Reading a minibinder's interface with 4a-hydroxytetrahydrobiopterin dehydratase

Our starting design is a 90-residue minibinder that lays its second helix across a helix and a neighbouring strand of its target, 4a-hydroxytetrahydrobiopterin dehydratase from Acidihalobacter. All structures and binding effects here are computed predictions, not laboratory measurements.

Target: MSVTPPDGWTTSSAGPATWFKRFEFSDYARLRRFLDDMAALAEETGVHPDNIGFGRNYVNVTLEAQAEQDVQQGDFIQRLDRLSEQD

Starting design: NEEELEEFEEEIEEEFKEYEDNPEEQAFVIKKYTEHLEIAFRLYKNDKEKLRRIFKRYQIILKLMKRLFPNQDTSELEKVLKEIEKHLNQ

Computed backbone of the complex, before any changes:
């Protein structure tokens, strides 16, 4: 059994297992704030995304899939999801 | 990986050619890549190997921007690249 991704995240790619999520935003200013907040969160938690990509209204985040034991990654994911839901 | 860089360059060139006749999209693309590099620098400041790979890719991006978008301003991207280069040489 592979490691189950968090709610809203999907397992991707055949290489080292990764978790992927696409975040959508109504405008670029909100997206830019999300990126800044994500960078600050990464610095605070020590958890850094494997990859990021973005366009006008979306941000794609890729994380290395982890066994259920990584408390800091879990904290990062939960807080990132909360950041994406703020106005 | 030089082969991965060649593939990367081809992909970026194809993307940029889509904007050949659209200066507003060219300006946005430059802004987007500049902001991506700024965020990447912040995210990966302590991972010089990853930052070096990103640096090489962005040198290609800048080269293509200057060739394909000759009437656009890339000075902010150039500045960020110089800052990353200095960081990598410490």
């Amino acid at each position: 059994m592979s490691v189950t991704p968090p709610d809203g995240w999907t397992t991707s790619s055949a290489g080292p297992a990764t978790w992927f999520k696409r975040f959508e935003f109504s405008d670029y200013a909100r997206l830019r704030r999300f990126l800044d907040d994500m960078a600050a969160l990464a610095e605070e938690t020590g958890v850094h995304p494997d990859n990021i990509g973005f366009g006008r209204n979306y941000v794609n985040v890729t994380l290395e899939a982890q066994a259920e034991q990584d408390v800091q990654q879990g904290d990062f994911i939960q807080r990132l999801d909360r950041l994406s839901e703020q106005d | 990986n030089e082969e991965e860089l060649e593939e990367f360059e081809e992909e970026i060139e194809e993307e940029f050619k889509e904007y050949e006749d659209n200066p507003e999209e060219q300006a946005f693309v430059i802004k987007k890549y500049t902001e991506h590099l700024e965020i990447a620098f912040r995210l990966y400041k302590n991972d010089k190997e990853k930052l070096r790979r990103i640096f090489k890719r962005y040198q290609i991006i800048l080269k293509l921007m200057k060739r394909l978008f000759p009437n656009q301003d890339t000075s902010e991207l150039e500045k960020v690249l110089k800052e990353i280069e200095k960081h990598l040489n410490q």

Along that binder helix, Glu25 pairs with target Arg56, Phe28 rests against target Tyr28 and Arg56, and Lys32 and His36 meet target Phe54. Binder Glu35, Ile39, Arg42 and Leu43 face the target helix, while binder His36, Tyr44 and, from the third helix, Lys50 hydrogen-bond to the target backbone.

Q: For predicted binding, is binder Lys32 to His a gain, a loss or neutral?

A: A loss. Histidine still touches target Phe54, but binder Phe28 loses target Tyr28, so the cost may be indirect. The starting design remains the parent sequence, the best so far, on which each trial builds.

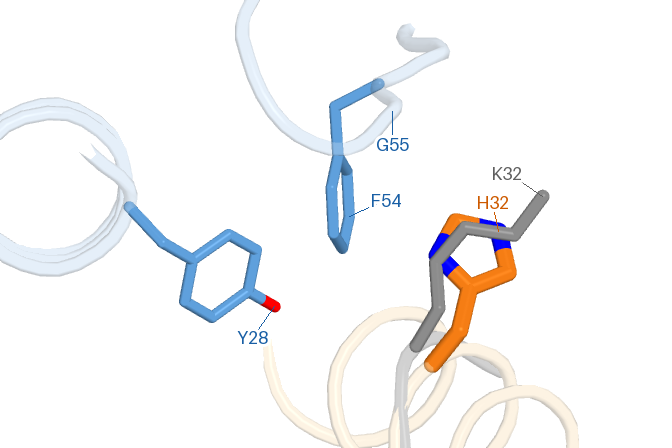
Lys32 to His, with the old side chain gray, the new one orange, and target Tyr28, Phe54 and Gly55 blue. Each close-up shows one of several predicted models, with close polar atoms joined by dashes; the text goes by what most predictions agree on, which may be fewer bonds.

Q: Is binder Glu35 to Ser likely to reinforce the interaction?

A: No, it is predicted to undermine it. Glutamate forms a salt bridge with target Arg32 and a hydrogen bond with target Tyr28. Short, neutral serine hydrogen-bonds to that arginine but gives up both the charge pairing and the tyrosine.

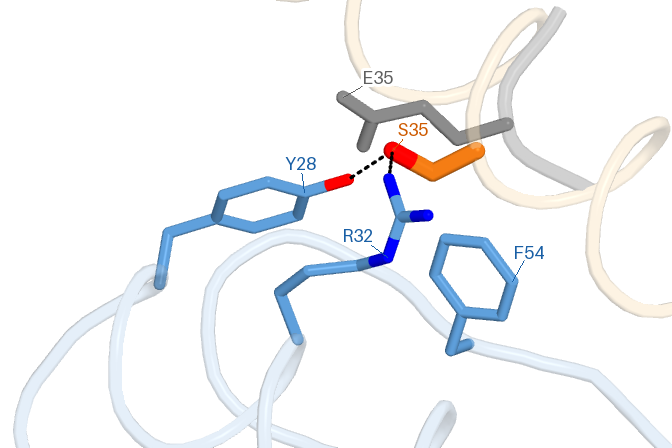
Glu35 to Ser beside target Tyr28, Arg32 and Phe54.

Q: Does the binder hold on more tightly with Lys32 to Arg?

A: Yes, by prediction. The side chain moves from target Phe54 to target Tyr28 and Arg56. Its flat guanidinium group may pack well enough to offset the nearby positive charge. Arg32 joins the parent sequence.

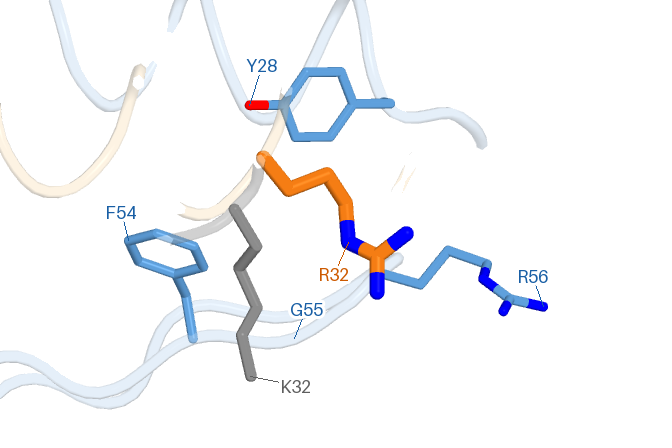
Lys32 to Arg with target Tyr28, Phe54 and Arg56.

Q: With Tyr19 to Phe, Arg42 to Glu and Leu43 to Met, does the design bind less or more avidly?

A: Far less avidly, the prediction says. Binder position 19, in the first helix, loses a glancing contact with target Arg56, and Met43 reaches more of the target. Glu42, however, forfeits a salt bridge to target Glu43. That charge reversal is a plausible cause, though it is not isolated here.

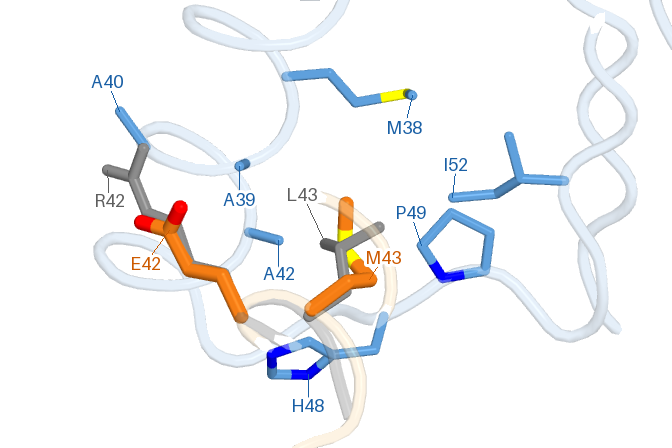
Leu43 to Met and Arg42 to Glu near target Ala39, His48 and Ile52.

Q: Does binder His36 to Met tend to improve or spoil binding?

A: It spoils predicted binding badly. Methionine keeps histidine's contact with target Phe54 and adds target Ile52, so the contacts do not explain the drop.

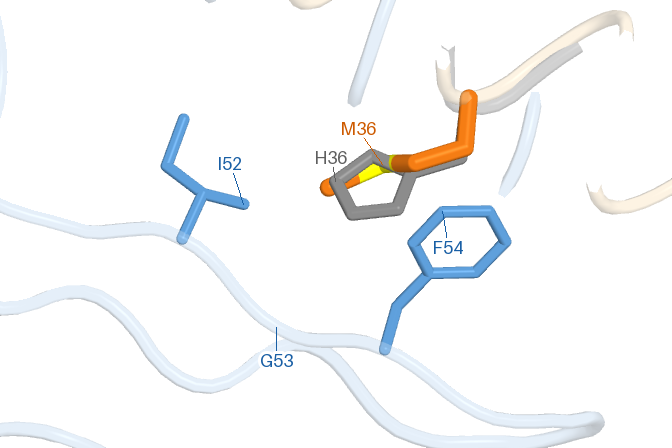
His36 to Met beside target Ile52 and Phe54.

Q: How does predicted affinity change with binder Leu43 to Ser?

A: It falls sharply. Leucine nestles against target Ala39 and Ile52, a nonpolar patch that small, polar serine probably cannot cover. The variant cannot be placed reliably on the target.

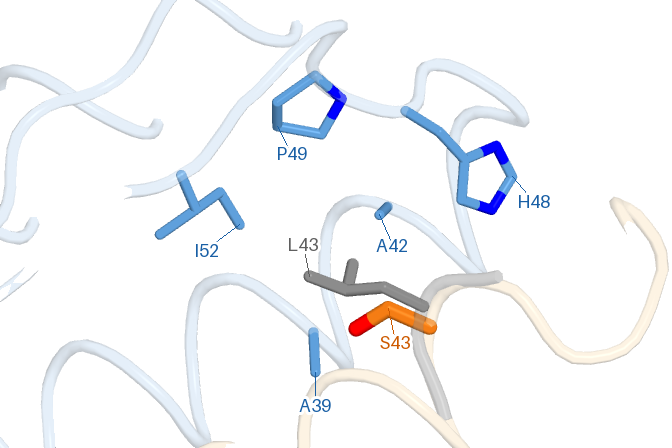
Leu43 to Ser, laid onto the earlier design's pose, near target Ala39, Pro49 and Ile52.

Q: Would you label binder Phe28 to Met a gain, a loss or neutral?

A: A predicted loss. The ring lies against target Tyr28 and Arg56, whereas methionine finds no lasting contact. Binder Glu25 also loses its salt bridge to that arginine, suggesting the ring helps position it.

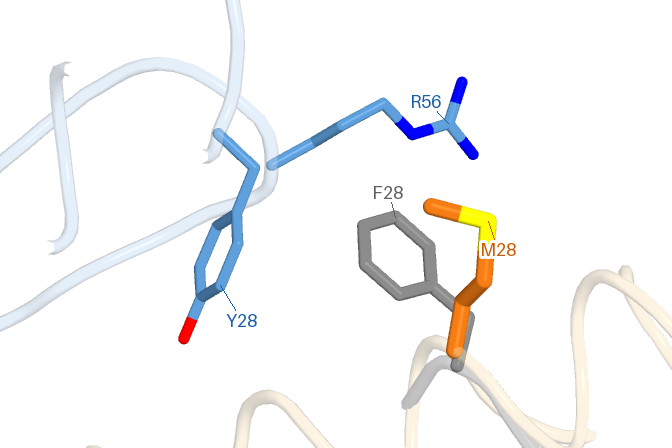
Phe28 to Met with target Tyr28 and Arg56.

Q: Should we expect binder Arg42 to His to reinforce the interaction?

A: No, we should expect it to weaken. Contact with target Ala39 survives, but the salt bridge to target Glu43 becomes a hydrogen bond. Mostly neutral histidine is probably a poorer partner for that acid.

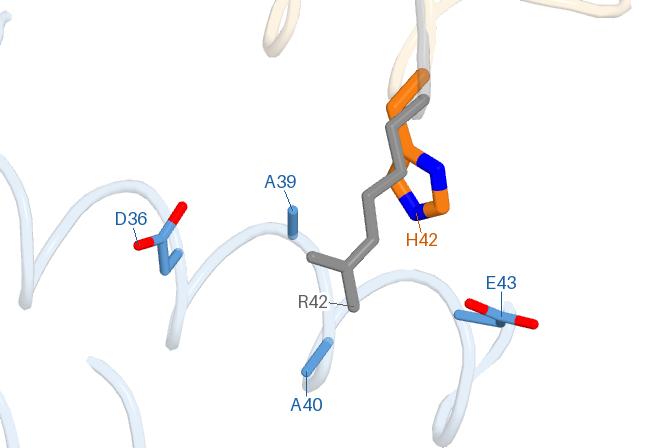
Arg42 to His near target Asp36, Ala39 and Glu43.

Q: Does binder Arg32 to Ala tighten the grip?

A: Seemingly not; the modelled grip loosens. Alanine still touches target Tyr28 but no longer target Arg56, which suggests arginine's reach is useful.

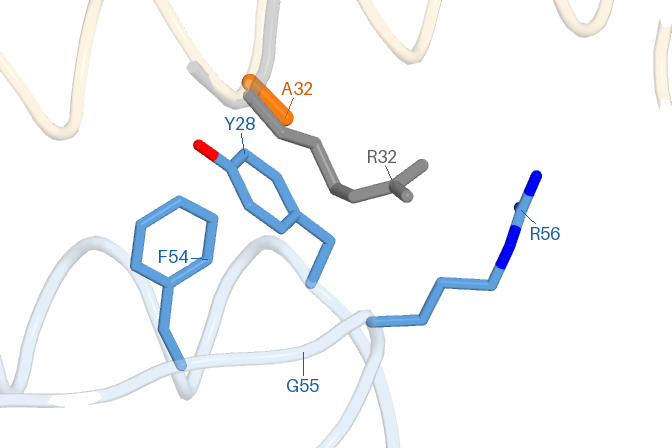
Arg32 to Ala with target Tyr28, Phe54 and Arg56.

Q: Is a binder carrying Arg32 to Met, Ile39 to Glu and Tyr44 to Arg less or more avid than the parent sequence?

A: Far less avid by prediction, with no dependable bound arrangement. Binder Ile39 normally touches target Leu35 and Asp36, so glutamate would plausibly meet both a greasy surface and a like charge. The other mutations may share the blame.

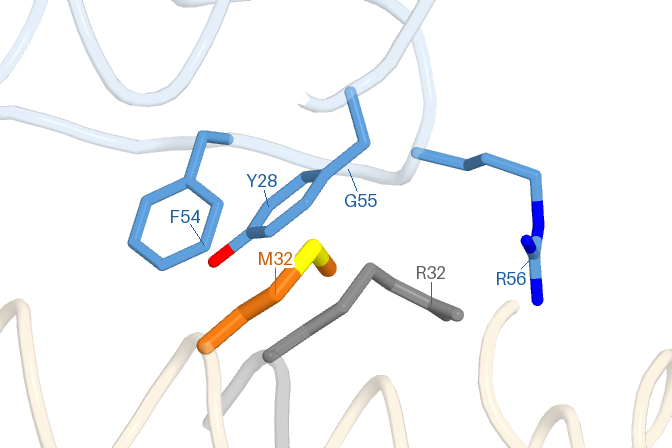
Arg32 to Met near target Tyr28, Phe54 and Arg56.

Q: Do binder Glu35 to Asp, His36 to Phe and Tyr44 to Trp together improve or spoil binding?

A: They improve predicted binding. Asp35 keeps glutamate's links to target Tyr28 and Arg32 and adds target Phe54. Phe36 covers target Ile52 as well as Phe54. Trp44 retains the hydrogen bond to the backbone of target Pro49 and leans on target Asn51.

Nearby, binder Lys31 gains target Tyr28, while binder Arg32 leaves target Tyr28 and the like-charged Arg56 for Phe54 and Gly55. Fuller coverage of the strand may explain the gain, though no single mutation can claim it. All three enter the parent sequence.

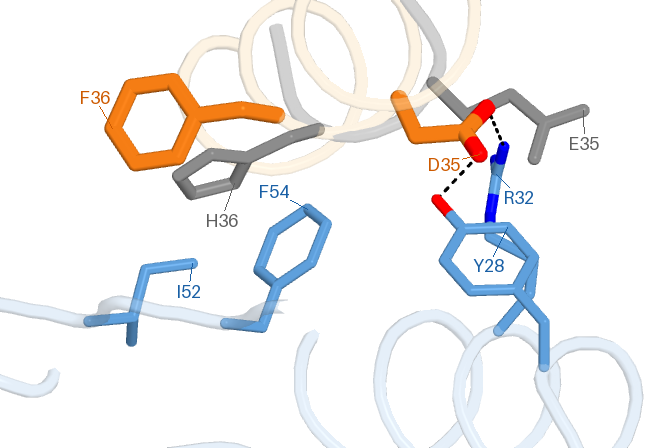
Glu35 to Asp and His36 to Phe with target Tyr28, Arg32, Ile52 and Phe54.

Q: What happens to predicted affinity with binder Arg42 to Ile, Trp44 to Lys and Lys50 to Tyr?

A: It falls. Lys44 hydrogen-bonds to the target backbone and Tyr50 trades target Asp50 for Asn51, but Ile42 cannot pair with target Glu43, and binder Arg32 returns toward target Arg56. The new contacts apparently do not compensate.

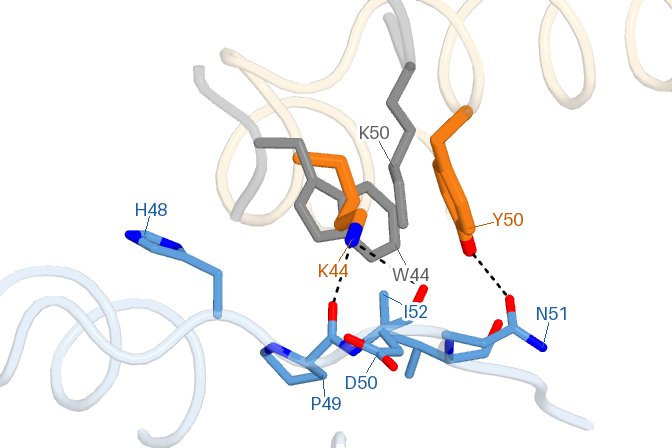
Trp44 to Lys and Lys50 to Tyr near target Pro49, Asp50 and Asn51.

Q: Gain, loss or neutral: where does binder Arg42 to Lys belong?

A: About neutral, as predicted. Lysine keeps target Ala39 and forms a salt bridge with target Asp36 instead of Glu43, although it nears the positive target Arg32. Either acid seems able to serve. The parent sequence keeps arginine.

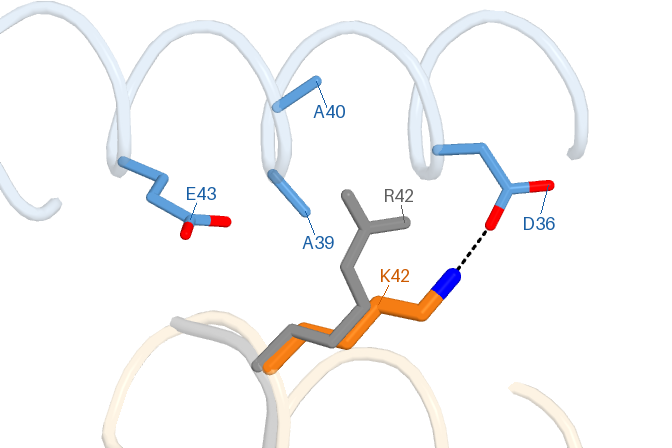
Arg42 to Lys with target Asp36, Ala39 and Glu43.

Q: Are binder Arg32 to Gly, Asp35 to Pro and Lys50 to Tyr likely to reinforce the interaction?

A: No, they are predicted to undermine it severely, and no trustworthy complex emerges. Glycine and proline both tend to destabilize helices, and here they also remove side chains that meet target Phe54 and Arg32. Either effect could contribute.

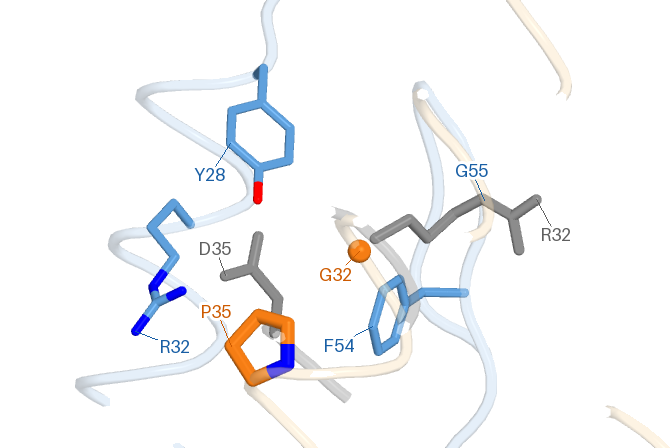
Asp35 to Pro and Arg32 to Gly near target Tyr28, Arg32 and Phe54.

Q: Does the binder hold tighter with Asp35 to Tyr, Ile39 to Val and Arg42 to Val?

A: Seemingly not; its computed grip loosens greatly. Tyr35 makes new hydrogen bonds, but the salt bridges from binder positions 35 and 42 vanish, and the smaller Val39 loses target Asp36 and Ile52. Lost charge pairing and thinner packing may both matter.

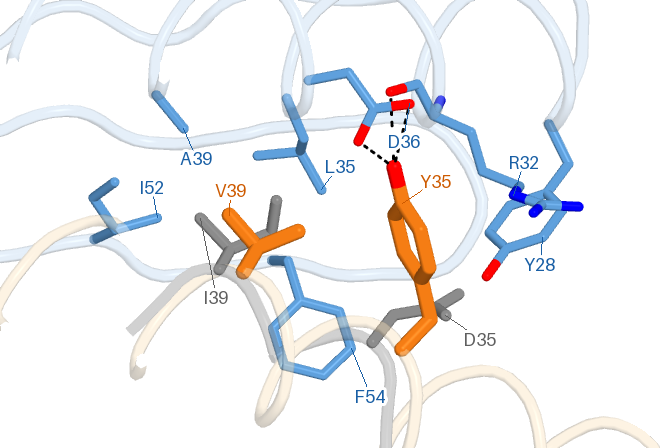
Asp35 to Tyr and Ile39 to Val with target Arg32, Leu35, Asp36 and Ile52.

Q: Does the Phe36 to Tyr variant bind less or more avidly than the parent sequence?

A: About equally, by prediction. Both rings cover target Ile52 and Phe54, and the hydroxyl appears to add little. Binder Phe36 stays.

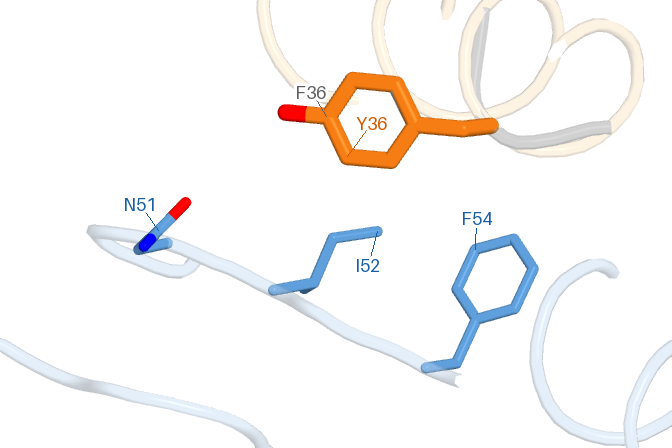
Phe36 to Tyr beside target Asn51, Ile52 and Phe54.

Q: Would binder Glu25 to Asn, Phe36 to Tyr and Glu38 to Leu improve or spoil binding?

A: They seem to do neither in the prediction. Tyr36 keeps the ring's contacts, Asn25 replaces a salt bridge to target Arg56 with a hydrogen bond, and Leu38 only grazes target Arg32, glutamate's former partner. These salt bridges look dispensable, and the parent sequence stands.

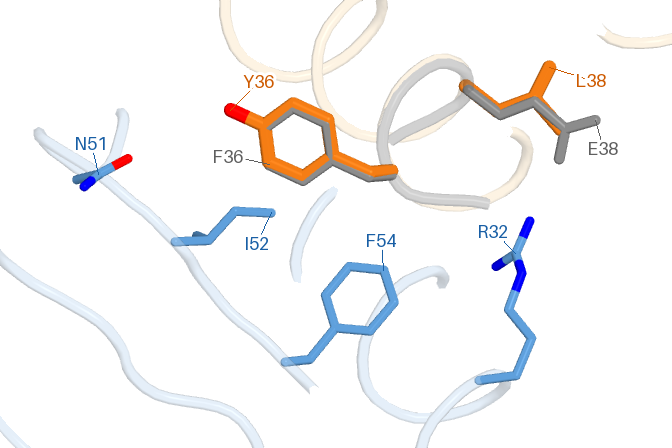
Phe36 to Tyr and Glu38 to Leu near target Arg32, Ile52 and Phe54.

The best design overall carries Lys32 to Arg, Glu35 to Asp, His36 to Phe and Tyr44 to Trp. It is predicted to bind far better than the start, with a confidently modelled interface.

Final design: NEEELEEFEEEIEEEFKEYEDNPEEQAFVIKRYTDFLEIAFRLWKNDKEKLRRIFKRYQIILKLMKRLFPNQDTSELEKVLKEIEKHLNQ

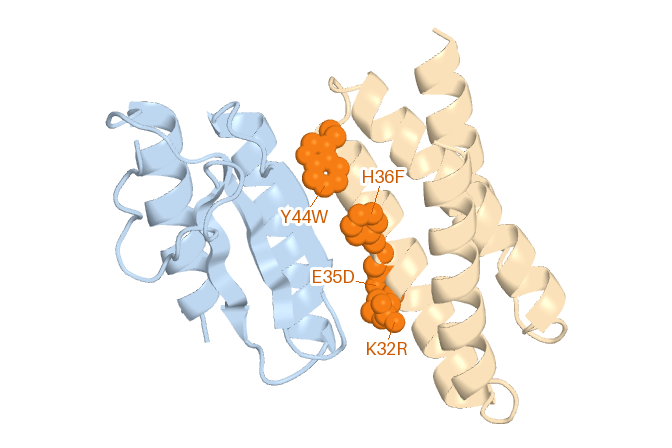
The final complex, with the target pale blue, the binder pale orange, and side chains that differ from the start as orange spheres.

What, then, does this target want? The predictions favor an intact binder helix with a nonpolar face: phenylalanine at 28 against target Tyr28 and Arg56, phenylalanine or tyrosine at 36 over target Ile52 and Phe54, and isoleucine at 39 and leucine at 43 between the target's helix and strand. Around these they favor arginine at binder position 32, an acid at 35 for target Arg32, and arginine or lysine at 42 for the target's acids. Tryptophan fits at 44, though its separate contribution is untested.

They disfavor methionine in place of the binder's rings at 28 and 36, serine at 35 or 43, histidine or alanine at 32, and losing the positive charge at 42. On the less direct evidence of combined mutations, they also warn against an acid at 39 and against glycine or proline within the binding helix.